Q: A patch on a bacterial methylesterase mixes oily leucines, valine and prolines with arginines, a histidine and exposed backbone. A binder must cover the oily part while giving the charged and polar groups suitable partners. What are we starting from? The target is protein-glutamate methylesterase, shown here as a stretch that may be one domain:
MDRQIRDIVVVAASAGGVQALQRLVSQLPADLAATLFVVVHIGTNRPSLLPHLLSRAGPIPAYHPVHGQPIERGRIYVAPPDLHMRLQPGAIHLDRGPKVRHTRPAADPLFESAAATYGARTVGVVLTGGDFDATAGARAIKAQGGLIIVQQPHEAEAPSMPLSALRDDHPDHILHIDDMPSLLVDLAEGM
The starting binder is an 87-residue miniprotein:
SKGPGEYTAKELIDMLEKNGKEVVEDAKNAKNEEELDATAEDVIFVVAQMKMSGQEITEPKDQARLQKIYDKETKRMRDAVAEKRAQ

Predicted starting complex, target first:
Amino acid sequence: MDRQIRDIVVVAASAGGVQALQRLVSQLPADLAATLFVVVHIGTNRPSLLPHLLSRAGPIPAYHPVHGQPIERGRIYVAPPDLHMRLQPGAIHLDRGPKVRHTRPAADPLFESAAATYGARTVGVVLTGGDFDATAGARAIKAQGGLIIVQQPHEAEAPSMPLSALRDDHPDHILHIDDMPSLLVDLAEGM
Amino acid sequence: SKGPGEYTAKELIDMLEKNGKEVVEDAKNAKNEEELDATAEDVIFVVAQMKMSGQEITEPKDQARLQKIYDKETKRMRDAVAEKRAQ
């Protein structure tokens, strides 16, 4: 029986998803055998306190990576303001490539690069948000054998993003936030 | 790097006032509905992260100072977006 380790977790939310993100990371175990990469859509170059907030909320330290950041297990990397975050083998690439759906950072550059680099190891998580679209990135992840988890739309404060992901795709899981931590642990361990 | 409780009320107030000024300017300069929608999403982000950061502040006088500025800047940002949409 082939077990697939799924330890590259890419998370997307719009600005309305900060509380959902905090709730998710607060419930993750300190020894999670995965790395999280987070994009929260913000309009422009606003200062972000997300690394501080996420590090305080749960046991896994969160950072804004620098360009070329080596990827370490058991870390949360939050895309810095006004830079796209892309994954390369073992490292994070940051750039000021064109805005995607008027935002930078954006989910699709992160999700697509994760799919291209890590294939079936990739888990895409789509959380509550406004009119924010991660459909292309979610499709890329599924095409490479990864999994897509979408937050239950009735739980979302701004359900348009989770509803958009459901419209055109069949996510592997639709879950309440509180059900995601145990799944992410299982996926990181190949279960 | 800063740990929990390392941001002071003054630092949060300064960030909130700076964000408020910038959001008001962005709303005034929005060229179309898409740019204005992005600015409205920025308001949601600023409001959420400042509310959550403010929970780290324990001194009552500092809590009161921060709450006053938070209410003022939240209203200022929301009003700027609403005013632009009415044009």
């Amino acid at each position: 029986m082939d077990r697939q380790i799924r330890d590259i977790v890419v998370v997307a939310a719009s600005a309305g998803g900060v509380q959902a993100l905090q709730r998710l990371v607060s419930q993750l175990p300190a020894d999670l055998a995965a790395t999280l990469f987070v994009v929260v859509h913000i309009g422009t170059n606003r200062p972000s306190l997300l690394p501080h907030l996420l590090s305080r909320a749960g046991p896994i330290p969160a950072y804004h990576p620098v360009h070329g950041q080596p990827i370490e297990r058991g870390r949360i990397y939050v895309a810095p303001p006004d830079l796209h975050m892309r994954l390369q083998p073992g490292a994070i690439h940051l750039d000021r490539g064109p805005k995607v759906r008027h935002t930078r950072p954006a989910a699709d550059p992160l999700f697509e690069s994760a799919a291209a680099t890590y294939g079936a190891r990739t888990v895409g998580v789509v959380l509550t948000g406004g009119d924010f679209d991660a459909t292309a990135g979610a499709r890329a992840i599924k095409a490479q054998g990864g999994l897509i988890i979408v937050q239950q739309p009735h739980e979302a404060e701004a359900p348009s993003m989770p509803l958009s992901a459901l419209r055109d795709d069949h996510p592997d899981h639709i879950l309440h936030i509180d059900d995601m931590p145990s799944l992410l642990v299982d996926l990181a361990e190949g279960m | 790097s800063k740990g929990p409780g390392e941001y002071t009320a003054k630092e949060l107030i300064d960030m909130l006032e700076k964000n408020g000024k910038e959001v008001v300017e962005d709303a005034k300069n929005a060229k179309n509905e898409e740019e204005l929608d992005a600015t409205a999403e920025d308001v949601i982000f600023v409001v959420a992260q400042m509310k959550m950061s403010g929970q780290e502040i324990t001194e009552p006088k500092d809590q009161a100072r921060l709450q006053k500025i938070y209410d003022k800047e939240t209203k200022r940002m929301r009003d700027a977006v609403a005013e632009k949409r009415a044009q």

A: The binder meets the target with an N-terminal loop and two helices. On helix 2, Phe45 lies among the target's Ala15, Val18, Val40, Ile42, Ser48 and Leu50. Binder Glu22, Asp26 and Asp42 form salt bridges with target Arg46, and Glu56 forms another with Arg56. Structures and outcomes alike are computed, not measured: each mutant is ranked on its predicted interface, and whether any design really binds is unknown.

Q: Take P4L/E22W/E41D first: one edit in the loop, one on helix 1, one on helix 2. How does it fare?

A: P4L/E22W/E41D ranks far lower, so the starting design remains the incumbent. Glu22 gives up its salt bridge with target Arg46; Trp22 instead touches His67, Leu83 and Leu94 and hydrogen-bonds to the backbone of Leu94. Leu4 moves from Arg56 to Gln69, while Asp41 trades Ala15 for a salt bridge with Arg46. The whole binder sits differently. Losing the charge at position 22 may contribute, but the three edits can't be separated.

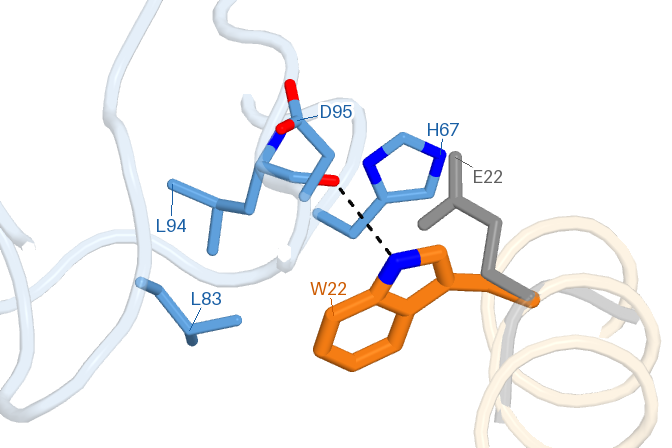
Close-up of E22W, with the old side chain gray, the new one orange and target residues His67, Leu83, Leu94 and Asp95 blue. Each close-up shows one of several predicted models, with close polar atoms joined by dashes; the text goes by what most predictions agree on, which may be fewer bonds.

Q: And P4A/M15S/D42E, which shortens two side chains and lengthens an acidic one?

A: This mutant ranks lower and is not kept. Ala4 only grazes target Ser55, where Pro4 rested on Arg56, and Ser15 loses Met15's contact with Leu49. Glu42 keeps the salt bridge with Arg46 but leaves Gly43. Gln49 gains a hydrogen bond to the backbone of Leu50 and a contact with Leu53; Phe45 loses Leu50. The smaller side chains at 4 and 15 probably cover less oily surface, though no single edit can be blamed.

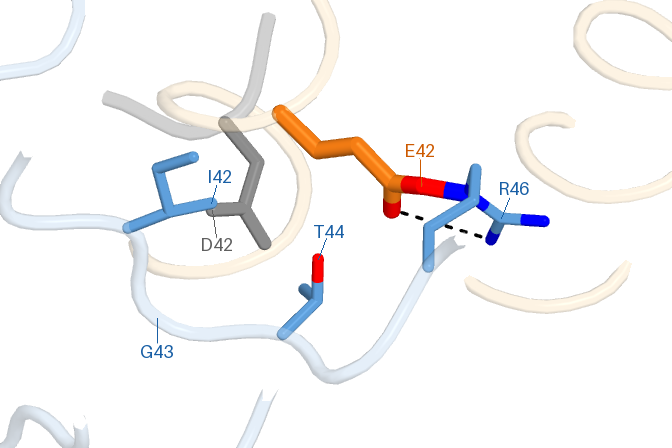
Close-up of D42E beside target residues Ile42, Gly43, Thr44 and Arg46.

Q: What about L12Y/E41L/E56A, with an aromatic on helix 1 and two acids removed from helix 2?

A: L12Y/E41L/E56A ranks lower, leaving the incumbent in place. Tyr12 does settle on target Leu49 and His52, where Leu12 made only glancing contact, and Leu41 swaps Ala15 for Asp131. Ala56 still touches Arg56, and its backbone hydrogen-bonds to it, but the salt bridge there and the hydrogen bond to His52 are gone. Elsewhere, Leu16 gains Leu49, Asn19 gains Arg46 and Ala48 gains Val18, while Gln49 loses Leu49. The missing charge at 56 may outweigh the gains, but the edits came together.

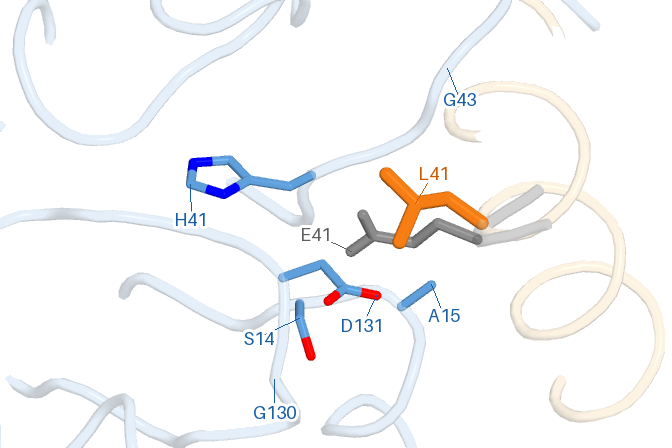
Close-up of E41L beside target residues Ser14, Ala15, His41, Gly43, Gly130 and Asp131.

Q: Then try position 56 alone, near the end of helix 2: E56N.

A: E56N ranks lower too, and the incumbent stands. Glu56 has a salt bridge with target Arg56 and a hydrogen bond to His52; Asn56 merely brushes Arg56. The likely reason is that asparagine is polar but uncharged, so it can't replace the salt bridge.

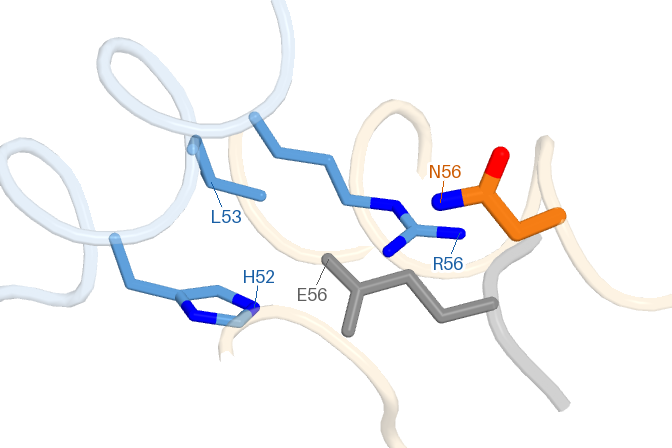
Close-up of E56N beside target residues His52, Leu53 and Arg56.

Q: Position 44 is on helix 2, next to Phe45. Does I44T matter?

A: I44T ranks about level with the incumbent, which is retained. Isoleucine and threonine both rest on target Ala15, so this small contact apparently doesn't need the oilier side chain.

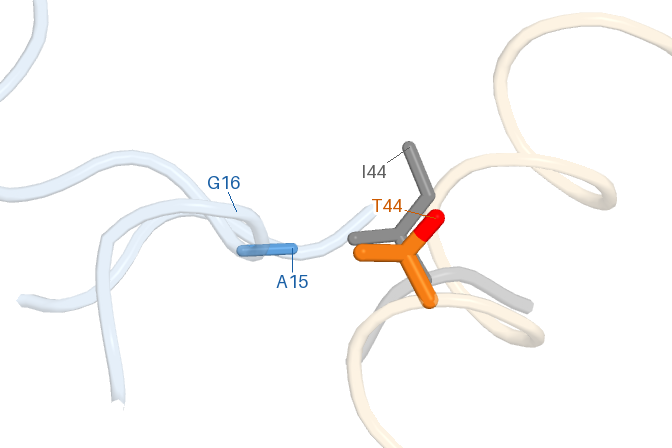
Close-up of I44T beside target residues Ala15 and Gly16.

Q: Tyr7, in the loop, lies against target Leu49 and His52. What does Y7A do?

A: Y7A ranks higher and becomes the incumbent. Ala7 itself has no lasting contact with the target, but helix 1 takes over: Leu12 now rests on Leu49 and His52, and Leu16 on Leu49. Phe45 loses Leu50, and Gln49 loses its side-chain packing with Leu49. One inference is that the bulky tyrosine was occupying space that helix 1 uses better.

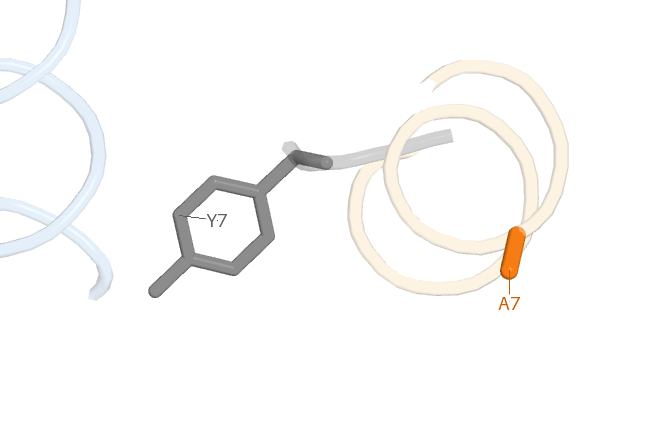
Close-up of Y7A, with the old binder laid onto the new pose and no target residue close enough to be drawn.

Q: In this new incumbent, Gln49 on helix 2 hydrogen-bonds to the backbone of target Leu49 and touches Leu53. What follows from Q49R?

A: Q49R ranks far lower, and the incumbent is unchanged. The prediction no longer places the binder reliably, so no new contacts can be read for Arg49. A longer, charged side chain may simply suit this spot poorly.

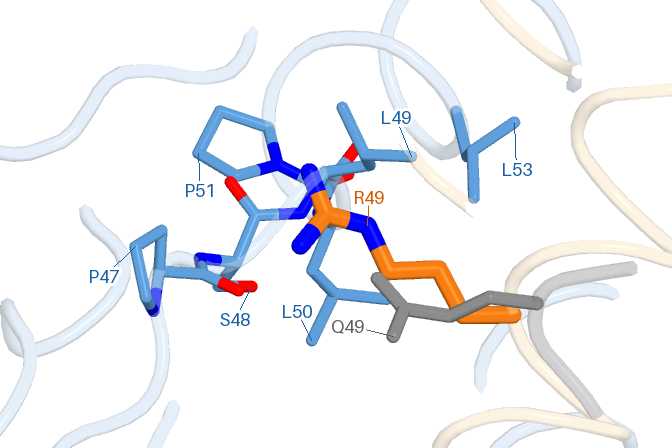
Close-up of Q49R, laid onto the earlier design's pose, beside target residues Pro47, Ser48, Leu49, Leu50, Pro51 and Leu53.

Q: Asp42, also on helix 2, has a salt bridge with target Arg46 and a hydrogen bond to Thr44. How about the near-identical but neutral D42N?

A: D42N ranks far lower and is dropped. Again the binder's placement can't be trusted. Asparagine is about the same size as aspartate, so the lost negative charge opposite Arg46 is the likeliest cause.

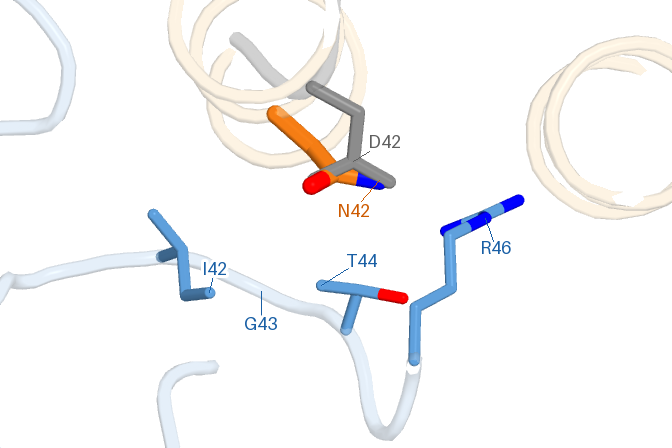
Close-up of D42N beside target residues Ile42, Gly43, Thr44 and Arg46.

Q: And an oily side chain at the same place, D42I?

A: D42I also ranks far lower; the incumbent holds. No dependable pose emerges here either. Isoleucine offers Arg46 no charge and Thr44 no hydrogen bond, which fits the asparagine result.

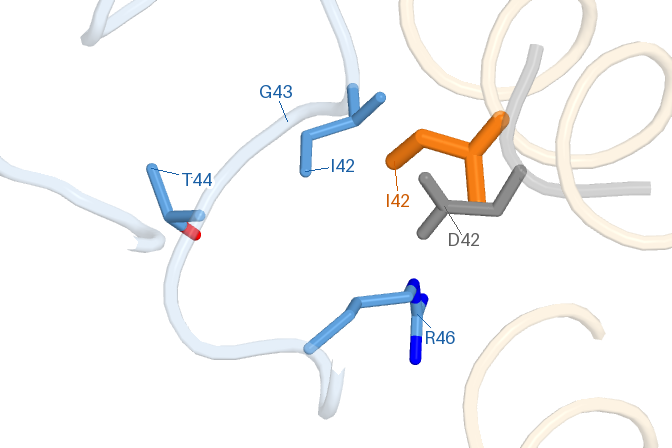
Close-up of D42I beside target residues Ile42, Gly43, Thr44 and Arg46.

Q: Next is L12Q/G20A/I44T: two edits on helix 1 and the threonine again on helix 2.

A: L12Q/G20A/I44T ranks higher, and all three edits carry forward. Gln12 keeps Leu12's contacts with target Leu49 and His52 and adds a hydrogen bond to His52. Position 20 has no steady contact before or after, and Thr44 stays on Ala15. Pro4 also reaches Pro61, Met15 reaches Pro47, and the backbone of Ala7 hydrogen-bonds to His52. The polar group at 12 may help, but this mutant alone can't assign the credit.

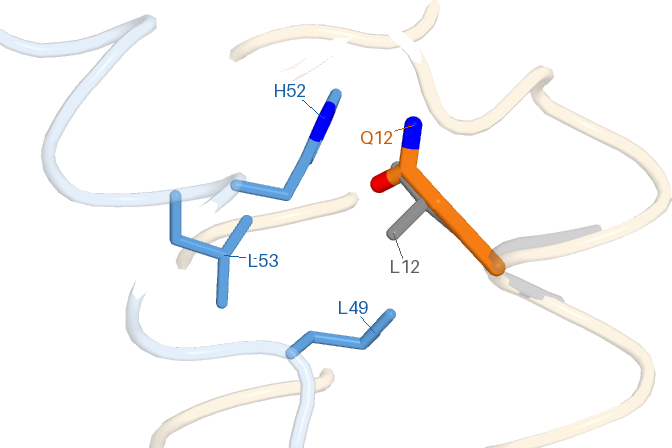
Close-up of L12Q beside target residues Leu49, His52 and Leu53.

Q: What if two acids facing Arg46 become tyrosines and Gln49 loses its side chain: D26Y/D42Y/Q49G?

A: D26Y/D42Y/Q49G ranks far lower, so the incumbent stays. The prediction gives no trustworthy arrangement. Before the edits, Asp26 and Asp42 both pair with target Arg46, and Gln49 hydrogen-bonds to the backbone of Leu49. Losing two negative charges is a plausible cause, but the glycine is tangled up with it.

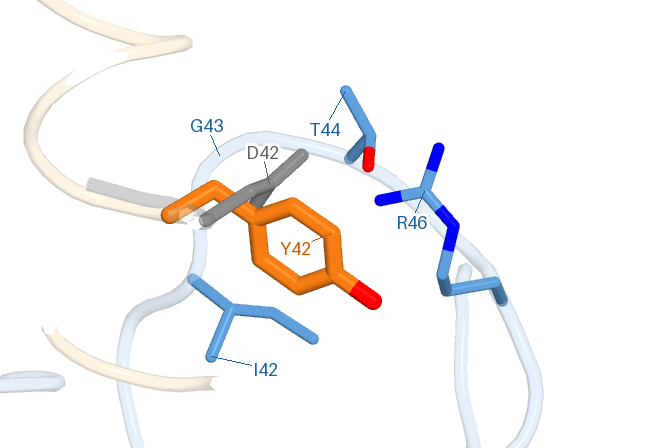
Close-up of D42Y, laid onto the earlier design's pose, beside target residues Ile42, Gly43, Thr44 and Arg46.

Q: And E22R/D26A/Q49H, which changes both helix 1 acids and the glutamine?

A: E22R/D26A/Q49H ranks far lower as well, with no change of incumbent. Once more, the binder has no well-defined position. Glu22 and Asp26 normally pair with target Arg46; an arginine at 22 would repel it, and alanine at 26 offers no charge. Histidine's share is unresolved.

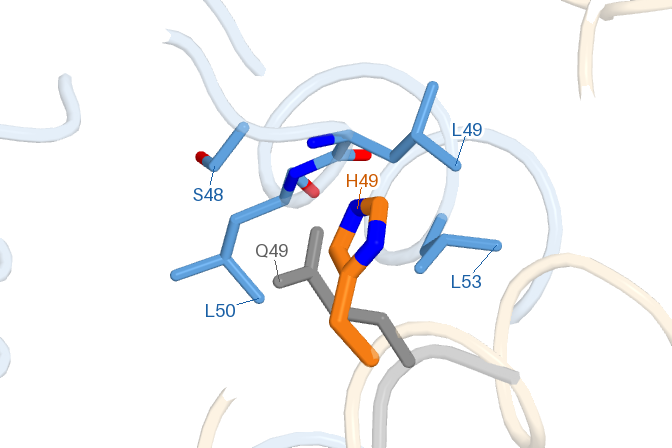
Close-up of Q49H, laid onto the earlier design's pose, beside target residues Ser48, Leu49, Leu50 and Leu53.

Q: Would an oily side chain at 49 do, on its own: Q49I?

A: Q49I ranks far lower and is rejected. Ile49 still rests on target Leu53 but loses the hydrogen bond to the backbone of Leu49. The binder shifts, Pro4 leaves Pro61, and Ala7 loses both its contact with His52 and its backbone hydrogen bond there. With only one edit, the missing polar group at 49 is a reasonable suspect.

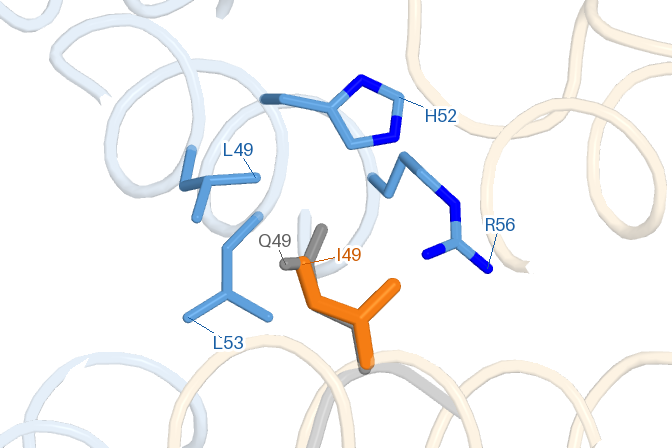
Close-up of Q49I, with the old binder laid onto the new pose, beside target residues Leu49, His52, Leu53 and Arg56.

Q: At position 26, how does the longer acid, D26E, compare?

A: D26E ranks about level, so the incumbent is kept. Glu26 preserves the salt bridge with target Arg46, which probably explains the small effect. Some neighboring contacts go: Ala38 with Gly43, Phe45 with Ala15, and Asp42's hydrogen bond to Thr44.

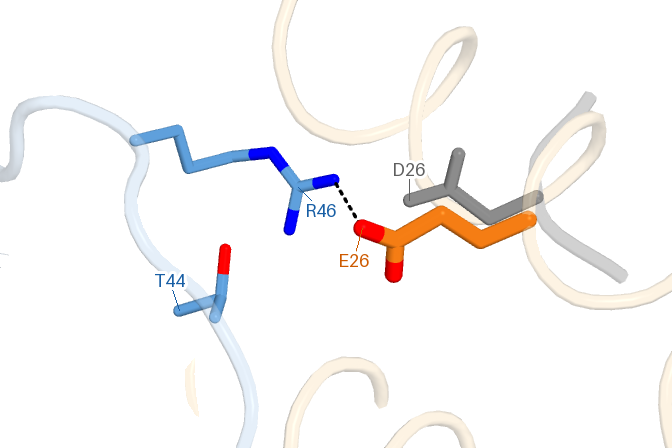
Close-up of D26E beside target residues Thr44 and Arg46.

Q: Consider Q12T/D26A/F45W, which puts a larger aromatic at the center of helix 2.

A: Q12T/D26A/F45W ranks far lower; nothing carries forward. The pose is too uncertain to interpret. At stake are Gln12's hydrogen bond to target His52, Asp26's salt bridge with Arg46, and Phe45's contacts with Ala15, Val18, Ile42 and Ser48. Tryptophan may be too large there, but two other edits cloud the case.

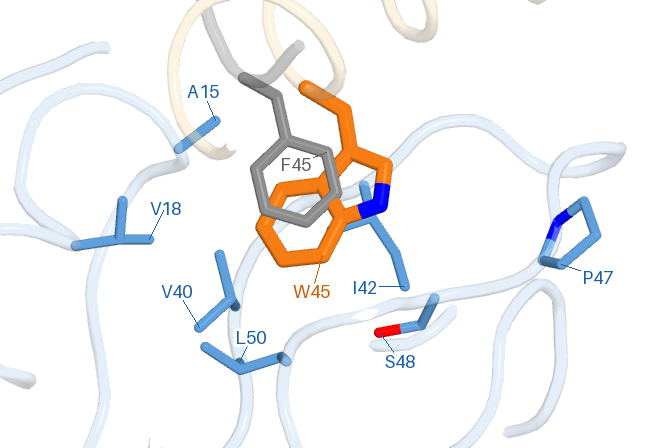
Close-up of F45W beside target residues Ala15, Val18, Val40, Ile42, Pro47, Ser48 and Leu50.

Q: What does Q12L, restoring leucine on helix 1, show?

A: Q12L ranks lower, and Gln12 stays. Leu12 still covers target Leu49 and His52 but can't hydrogen-bond to His52, the probable reason for the drop. Pro4 also loses Pro61, Met15 loses Ser48, and Ala7's backbone loses its hydrogen bond to His52; Gln49 gains one to the backbone of Leu50.

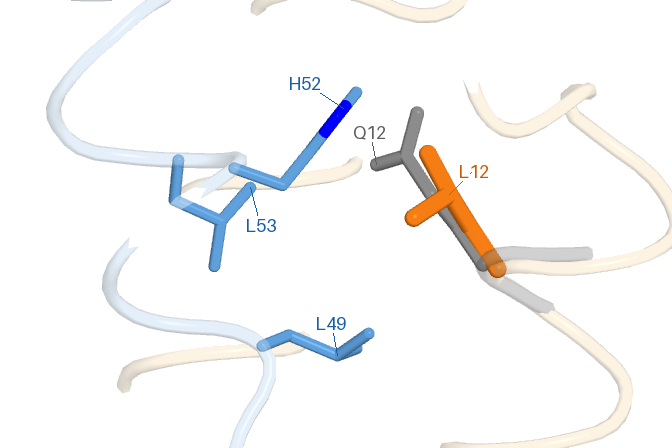
Close-up of Q12L beside target residues Leu49, His52 and Leu53.

Q: And E22D/E41L/F45V, a shorter acid plus two oily side chains?

A: E22D/E41L/F45V ranks far lower, and the incumbent survives. Asp22 keeps the salt bridge with target Arg46, and Leu41 gains firm contact with Ala15 and Thr44. Val45, however, leaves Ala15, Val18, Ile42 and Ser48 for Leu49 and Leu53. Pro4 loses Pro61, Met15 loses Ser48 and Glu34 loses His102. Valine's smaller surface may be the weakness, though the mutant doesn't isolate it.

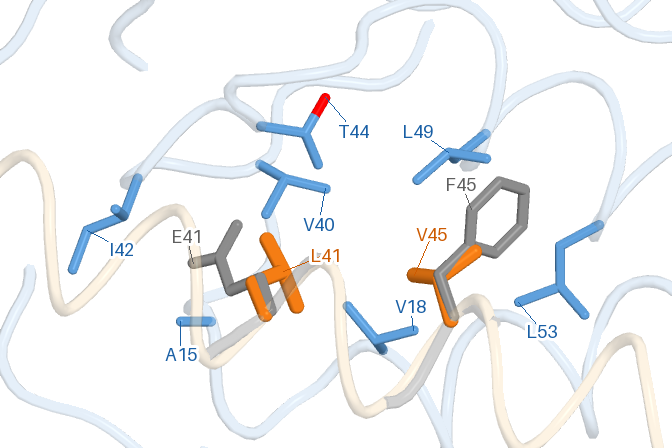
Close-up of F45V and E41L, with the old binder laid onto the new pose, beside target residues Ala15, Val18, Val40, Ile42, Thr44, Leu49 and Leu53.

Q: Finally for position 42, what does D42E do by itself?

A: D42E ranks higher and becomes the incumbent. Glu42 keeps the salt bridge with target Arg46 and touches Ile42 and Thr44, but gives up hydrogen bonds to Thr44 and to the backbone of Gly43 and Thr44. Ala38 loses Gly43, and Phe45 loses Ala15. Retained charge explains why glutamate is tolerated; the contacts don't explain why it beats aspartate.

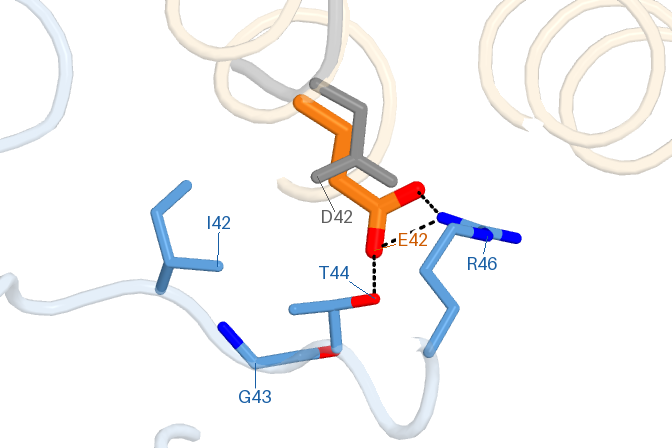
Close-up of D42E beside target residues Ile42, Gly43, Thr44 and Arg46.

Q: Which design is best overall, and what does it carry?

A: The last incumbent, with Y7A/L12Q/G20A/D42E/I44T, ranks far higher than the starting design, and its predicted interface is confident:
SKGPGEATAKEQIDMLEKNAKEVVEDAKNAKNEEELDATAEEVTFVVAQMKMSGQEITEPKDQARLQKIYDKETKRMRDAVAEKRAQ

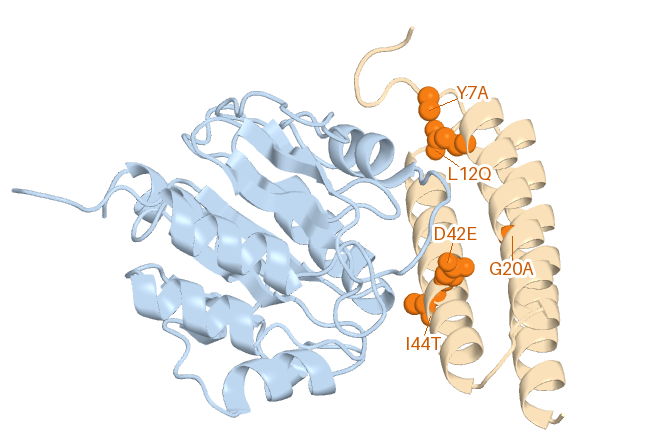
The whole final complex, with the target pale blue, the binder pale orange and the side chains that differ from the start shown as orange spheres.

Q: So what does this target want from a binder?

A: The predictions favor negative charge facing target Arg46. At binder position 42, glutamate does best, aspartate works, and neutral asparagine or isoleucine fails badly; at 26, either acid serves. Keeping an acid at 22 looks sensible, but its replacements were never tested alone. Position 56 favors glutamate, which pairs with Arg56 and His52, over asparagine.

Position 49 favors glutamine, which reaches the backbone of target Leu49; arginine and isoleucine each fare far worse. At 12, glutamine beats leucine in the later design by covering Leu49 while hydrogen-bonding to His52. At 7, small alanine is preferred to tyrosine, and 44 accepts isoleucine or threonine. Phenylalanine at 45 is the safe choice over the oily patch, since both mutants that replace it rank far lower, though always alongside other edits. Above all, avoid removing the acids that face the arginines, or trading Gln49's polar reach for bulk or charge.